Substitutions in a minibinder against an Mrr domain protein

The target is a restriction endonuclease type IV Mrr domain-containing protein from an unclassified Methanosphaera.

Target sequence: MDFSIMENETTLKSKEKYIKDDYFNLLVNYAVKFHDCYDVHEIIKNLFELYSIDEYKTFFENKILSNTKYNEVYFEIYNLFCEWKPYSYYNMGNCRGAFLEEFTYHLLKKLYDTGNVYKESNIILDDYSSHNWDVILIFNDIFKAIECKFSSYSIQTKHVNQIKGFKNKFNKFNVYLVSYDYKDAILDALTIITNNNPDEILDMINIISIENLIKENPFEINRFNSRLI

Starting binder sequence: MKDEALARILRLIDERKVDDTIVAEVVELLKGLTAEEAFDVMVEVLKEVESNPKYANIESPNGNSLYSIVLRLAYTYYRRARQ

All structures and binding effects described here are predicted by computation rather than measured.

Problem: What happens when the binder's Glu50, in helix 3, changes to Asn and its Tyr75, in helix 4, to Phe?

Solution: The variant is predicted to bind much more weakly than the starting design, our baseline, and has no reliable pose. Glu50 hydrogen-bonds to target Thr157, including its backbone, and the shorter Asn may not reach. Tyr75 lies against target Tyr153 and Asp188, where Phe offers no hydroxyl. Either substitution could be responsible.

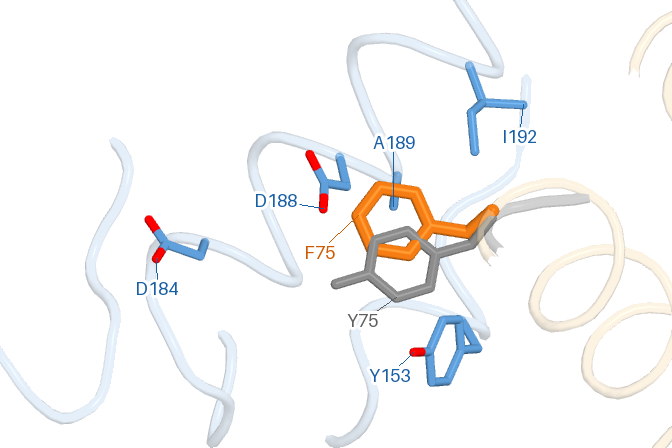
Tyr75 to Phe overlaid on the baseline pose, with the old side chain gray, the new one orange, and target residues, including Tyr153 and Asp188, blue. Dashes in these pictures mark polar contacts in a single prediction; the description keeps to bonds found in a majority of the models.

Problem: How does the binder fare with Leu71 to Glu and Tyr75 to His, both in helix 4?

Solution: It is a far poorer predicted binder, with no trustworthy placement. Leu71 rests against target Tyr153 and Ile192, and burying a charge there is probably costly. That suspicion leaves the effect of His75 open.

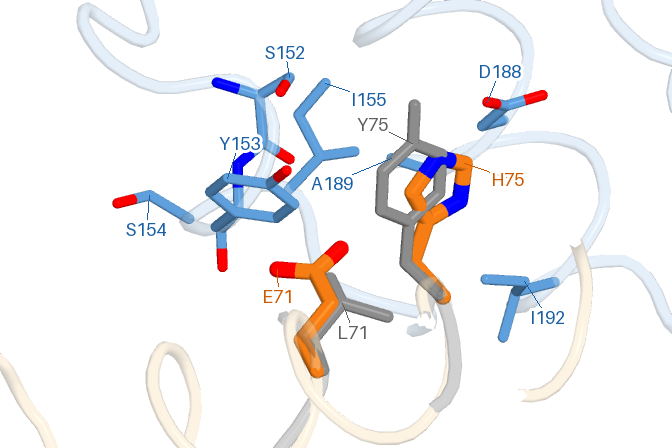
Leu71 to Glu and Tyr75 to His overlaid on the baseline pose, near target Tyr153, Asp188 and Ile192.

Problem: What follows from Glu50 to Gln, Tyr67 to Val and Leu71 to Phe in the binder?

Solution: Much weaker binding is predicted, and the pose is uncertain. Tyr67, in helix 4, touches target Gln156 and hydrogen-bonds to the Ile155 backbone, a bond Val's side chain cannot make. Gln50 also removes a charge and Phe71 adds bulk, so the causes are entangled.

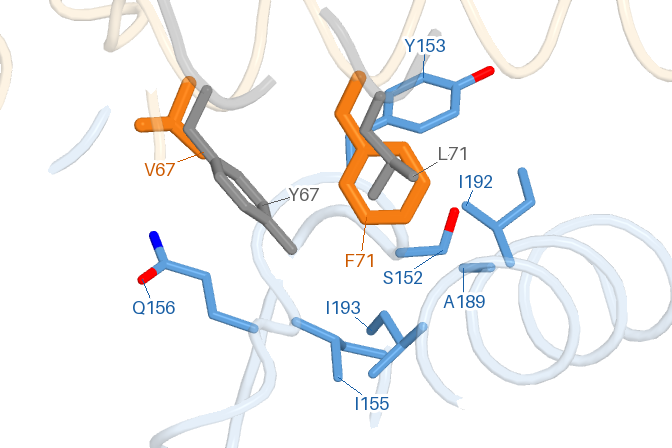
Tyr67 to Val and Leu71 to Phe beside target Tyr153, Ile155, Gln156 and Ile192.

Problem: What about Tyr67 to His and Ser68 to Ala, neighbors in the binder's helix 4?

Solution: This design is predicted to bind more tightly and becomes the baseline. His67 keeps the contact with target Gln156 and hydrogen-bonds to the backbone of Tyr153 instead of Ile155. Ala68 meets target Tyr153 as Ser did, and binder Glu50 gains contact with target Gln156. A compact polar ring and a helix-favoring Ala may both help.

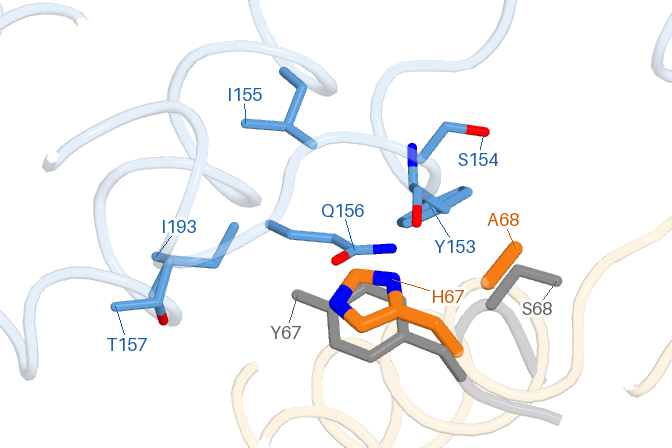
Tyr67 to His and Ser68 to Ala near target Tyr153, Ile155 and Gln156.

Problem: Suppose binder Phe39, in helix 3, becomes Asp and Arg72, in helix 4, becomes Leu. What results?

Solution: The result is a much poorer predicted binder that cannot be placed with confidence. Phe39 covers target Ile192, a nonpolar surface ill suited to Asp. Arg72 lies along target Tyr153, and the shorter Leu may not reproduce that contact.

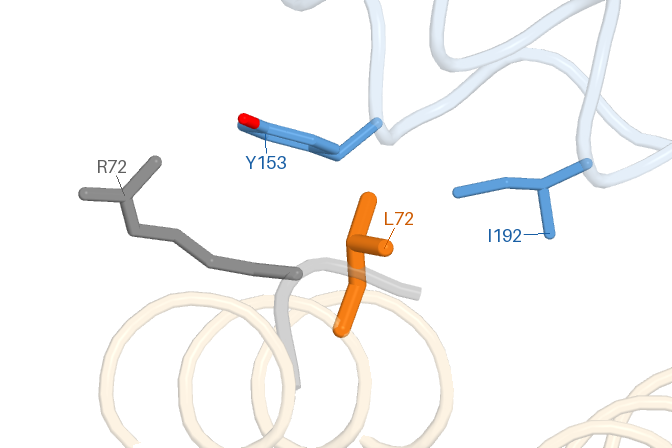
Arg72 to Leu overlaid on the baseline pose, with target Tyr153 and Ile192.

Problem: How does the binder respond to Glu50 to Asp with Leu71 to Phe?

Solution: It is predicted to bind far more weakly, and no dependable pose emerges. Asp keeps the charge but shortens the reach toward target Thr157. Leu71 nestles among target Tyr153, Ala189, Ile192 and Ile193, where a rigid ring may fit less well.

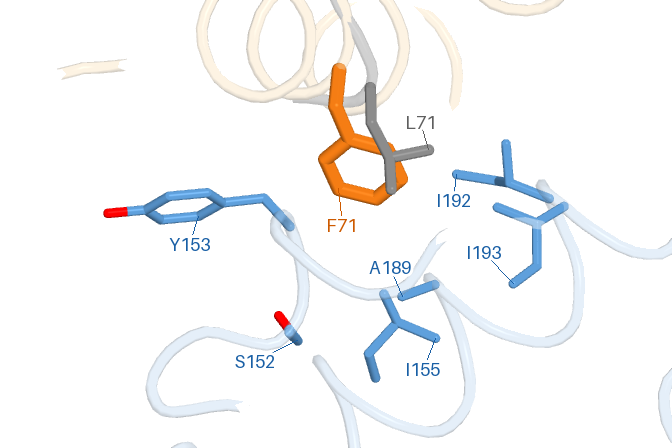
Leu71 to Phe among target Tyr153, Ala189, Ile192 and Ile193.

Problem: What comes of Glu59 to Arg, in a binder loop, and Tyr78 to Trp, in helix 4?

Solution: This step gives a far poorer predicted binder, without a credible pose. Glu59 hydrogen-bonds to target Asn91, and Tyr78 leans on target Ile192. Arg brings positive charge to a loop near target Arg96, while Trp needs more room; either might disturb the fit.

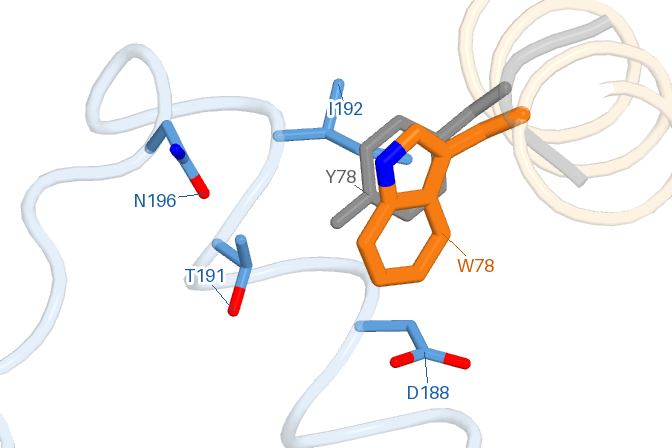
Tyr78 to Trp near target Asp188, Thr191 and Ile192.

Problem: What do Glu59 to Gln and Asn64 to Asp do in the binder's loop?

Solution: They yield a better predicted binder, and both carry forward. Gln59 preserves the hydrogen bond to target Asn91, while Asp64 turns a hydrogen bond with target Arg96 into a salt bridge. Binder Asn62 gains hydrogen bonds to the target's Glu49 backbone and, through its own backbone, to Arg96. Charge pairing plausibly steadies the loop, though neither substitution is tested alone.

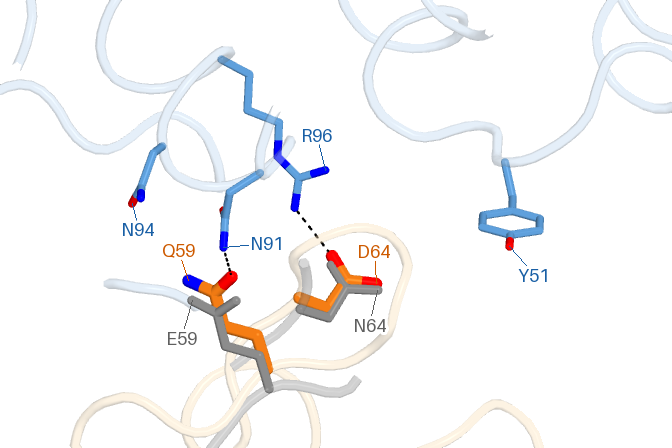
Glu59 to Gln and Asn64 to Asp with target Asn91 and Arg96.

Problem: What is the effect of binder Phe39 to Tyr together with Ala74 to Gly, in helix 4?

Solution: The pair is predicted to bind more weakly. Tyr39 covers target Ile192 as Phe did, Gly74 only grazes it as Ala did, and binder Tyr78 gains contact with target Thr191. These contacts do not explain the loss, but glycine's flexibility may destabilize the helix.

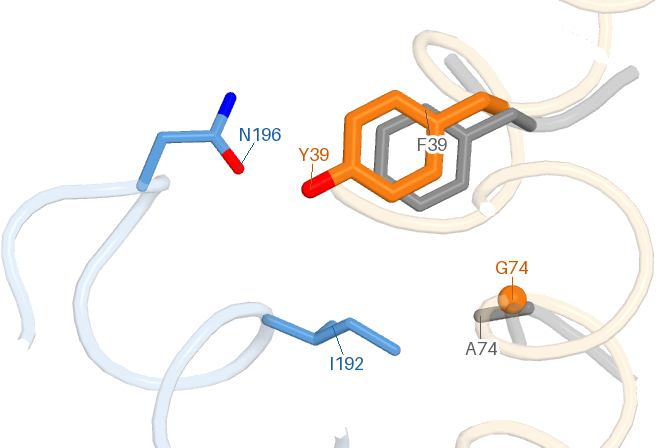
Phe39 to Tyr and Ala74 to Gly near target Ile192 and Asn196.

Problem: And if the binder takes Ala74 to Met and Tyr78 to Ser?

Solution: Far weaker binding is expected, with the placement in doubt. Ser gives up the ring that meets target Ile192. Met adds bulk where Ala just brushes that residue, and evidently does not compensate.

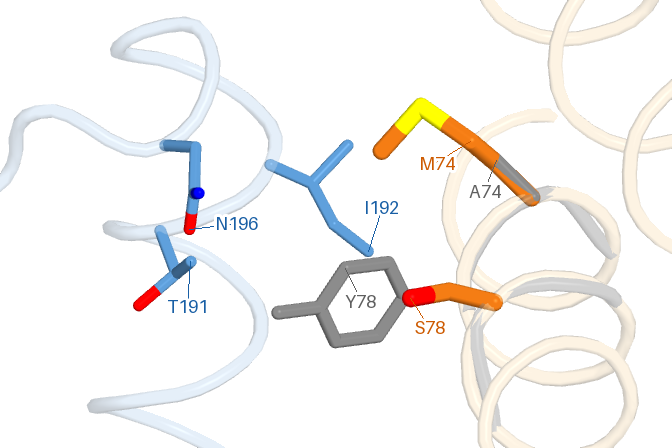
Ala74 to Met and Tyr78 to Ser overlaid on the baseline pose, near target Thr191 and Ile192.

Problem: What happens with binder Asn62 to Phe, in the loop, and His67 to Phe?

Solution: The design is a much poorer predicted binder and lacks a convincing pose. Asn62 touches target Tyr51 and hydrogen-bonds to the Glu49 backbone, while His67 bonds to the target's Tyr153 backbone. Phe side chains cannot make these bonds, which probably matters.

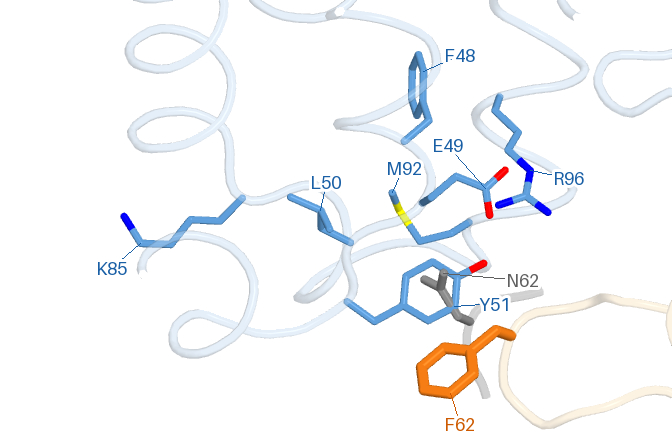
Asn62 to Phe near target Glu49, Tyr51 and Arg96.

Problem: How do Glu50 to Asp and Leu71 to Phe fare now that the binder carries Gln59 and Asp64?

Solution: The variant is predicted to bind more weakly than the baseline, though this time it holds a pose. Asp50 loses the hydrogen bonds to target Thr157 and scarcely reaches it or Gln156. Phe71 keeps Leu's contacts and adds target Ala189. Binder His67 gains contacts with target Ser154 and the Ile155 backbone, but binder Asn62 loses its bond to target Glu49. The lost hydrogen bonds seem to outweigh the gains.

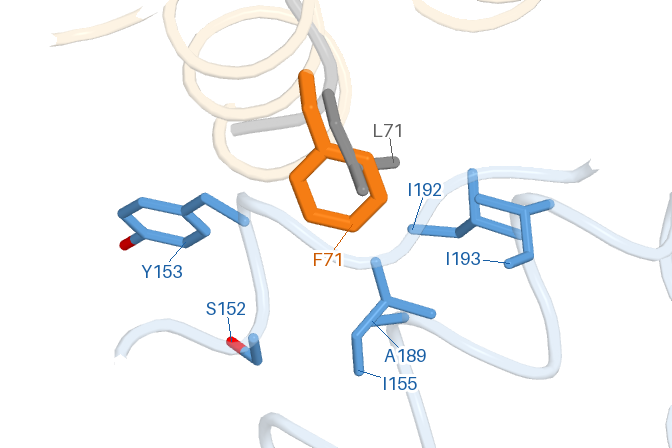
Leu71 to Phe with target Tyr153, Ala189, Ile192 and Ile193.

Problem: What does binder Glu50 to Arg do alongside Tyr75 to Phe?

Solution: It produces a far poorer predicted binder with no settled pose. Arg cannot accept hydrogen bonds as Glu does at target Thr157. In this baseline Tyr75 also hydrogen-bonds to target Asp188, which Phe cannot do.

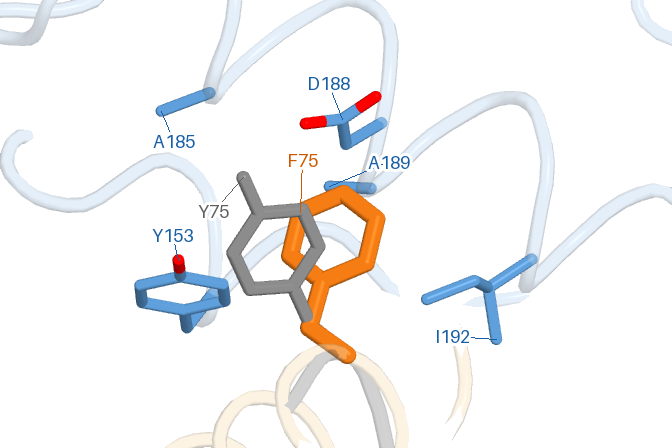
Tyr75 to Phe overlaid on the baseline pose, near target Tyr153, Asp188 and Ile192.

Problem: What if Glu50 to Arg is paired with Arg72 to Phe in the binder?

Solution: Binding is again predicted to be much weaker, and the pose is unreliable. Phe replaces a flexible cation against target Tyr153. Reversing the charge that faces target Thr157 is a suspect shared with the previous step, though it is not isolated.

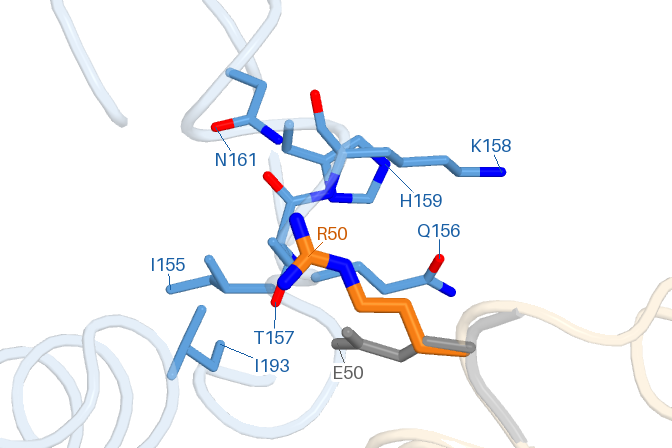
Glu50 to Arg overlaid on the baseline pose, near target Gln156, Thr157 and Lys158.

Problem: How does the binder do with Glu50 to Lys and Asn62 to Arg?

Solution: It is predicted to bind far more weakly and finds no clear placement. Lys cannot accept Glu's hydrogen bonds at target Thr157. Arg62 puts a long cation where compact Asn fits by target Glu49, Tyr51 and Arg96, risking crowding and repulsion.

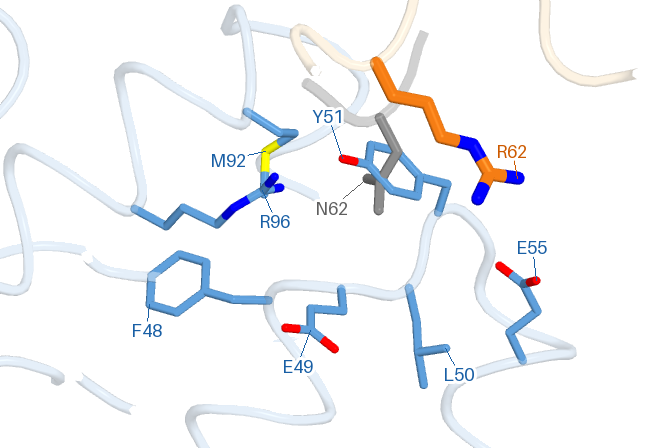
Asn62 to Arg beside target Glu49, Tyr51 and Arg96.

Problem: What follows from binder Glu36 to Gln, in helix 3, with Phe39 to Tyr and Tyr75 to His?

Solution: This design is predicted to bind much more tightly and is the new baseline. His75 keeps Tyr's contacts, including the hydrogen bond to target Asp188, and adds a hydrogen bond to Tyr153 and contact with Ala185. Binder Arg79 gains a salt bridge to target Asp184, and binder Tyr78 reaches target Thr191. Tyr39 stays on target Ile192, and position 36 makes no lasting contact before or after. The contacts point to His75, but all three substitutions share the result. In hindsight, Glu71 and Gly74 are the likelier culprits in the earlier steps with His75 and Tyr39.

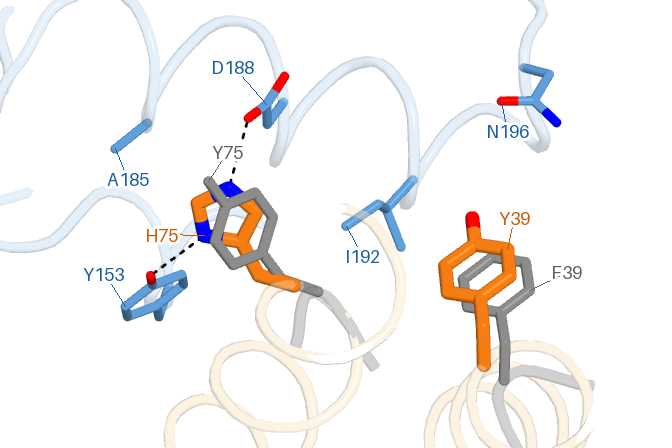
Tyr75 to His and Phe39 to Tyr with target Tyr153, Ala185, Asp188 and Ile192.

Problem: What happens with His75 to Tyr and Arg82 to Ile, both in the binder's helix 4?

Solution: A much poorer predicted binder results. Tyr75 still touches target Tyr153 and Asp188 but hydrogen-bonds to neither, and Ile82 loses Arg's faint contact with target Asn196. Binder Arg79 loses its salt bridge to target Asp184, and binder Pro61 leaves target Tyr51. This strengthens the case for His75, although Ile82 may contribute.

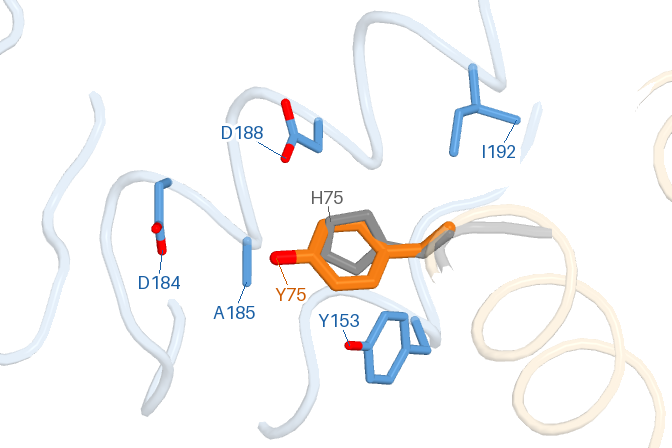
His75 to Tyr near target Tyr153, Asp184 and Asp188.

Problem: What do Pro61 to Glu and Gly63 to Arg, in the binder's loop, do with Ala68 to Tyr?

Solution: The variant is predicted to bind more weakly. Glu61 abandons Pro's contact with target Tyr51. Arg63 presses on target Asn91, which Gly only skims, Tyr68 adds target Ser151, and binder Asp64 gains a hydrogen bond to target Tyr51. However, binder Asn62 loses its bonds to target Glu49 and Arg96, and binder His67 its bond to the target's Tyr153 backbone. Pro and Gly may shape the loop, and the bulky Tyr68 may displace its neighbor.

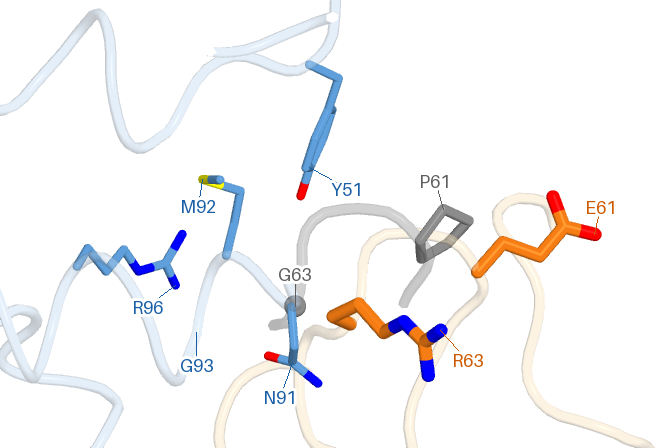
Pro61 to Glu and Gly63 to Arg near target Tyr51, Asn91 and Arg96.

The best design carries Gln36, Tyr39, Gln59, Asp64, His67, Ala68 and His75. It is predicted to bind much more tightly than the start, with a confidently modelled interface.

Final binder sequence: MKDEALARILRLIDERKVDDTIVAEVVELLKGLTAQEAYDVMVEVLKEVESNPKYANIQSPNGDSLHAIVLRLAHTYYRRARQ

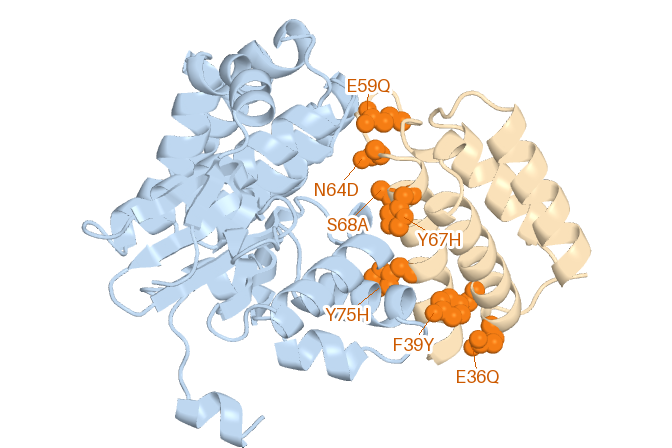
The final complex, with the target pale blue, the binder pale orange and side chains that differ from the start as orange spheres.

What does this target want? Since substitutions always come in groups, each preference is an inference. The predictions favor nonpolar cover for target Tyr153 and Ile192, supplied by binder Leu71, aromatic rings at 39 and 78, a small Ala68 and the long side chain of Arg72. Around this patch they favor well-placed polar groups on the binder: His75 between target Tyr153 and Asp188, His67 by the target backbone at 153 to 155, Glu50 reaching target Thr157, and Arg79 pairing with target Asp184 and Asp188. In the binder's loop, they favor Gln59 at target Asn91, Pro61 and Asn62 against target Tyr51, and Asp64 opposite target Arg96.

They disfavor designs that replace Glu50, put acids at 39 or 71, add bulk at 62 or 71, place Gly at 74, or exchange hydrogen-bonding side chains at 67 and 75 for purely nonpolar ones.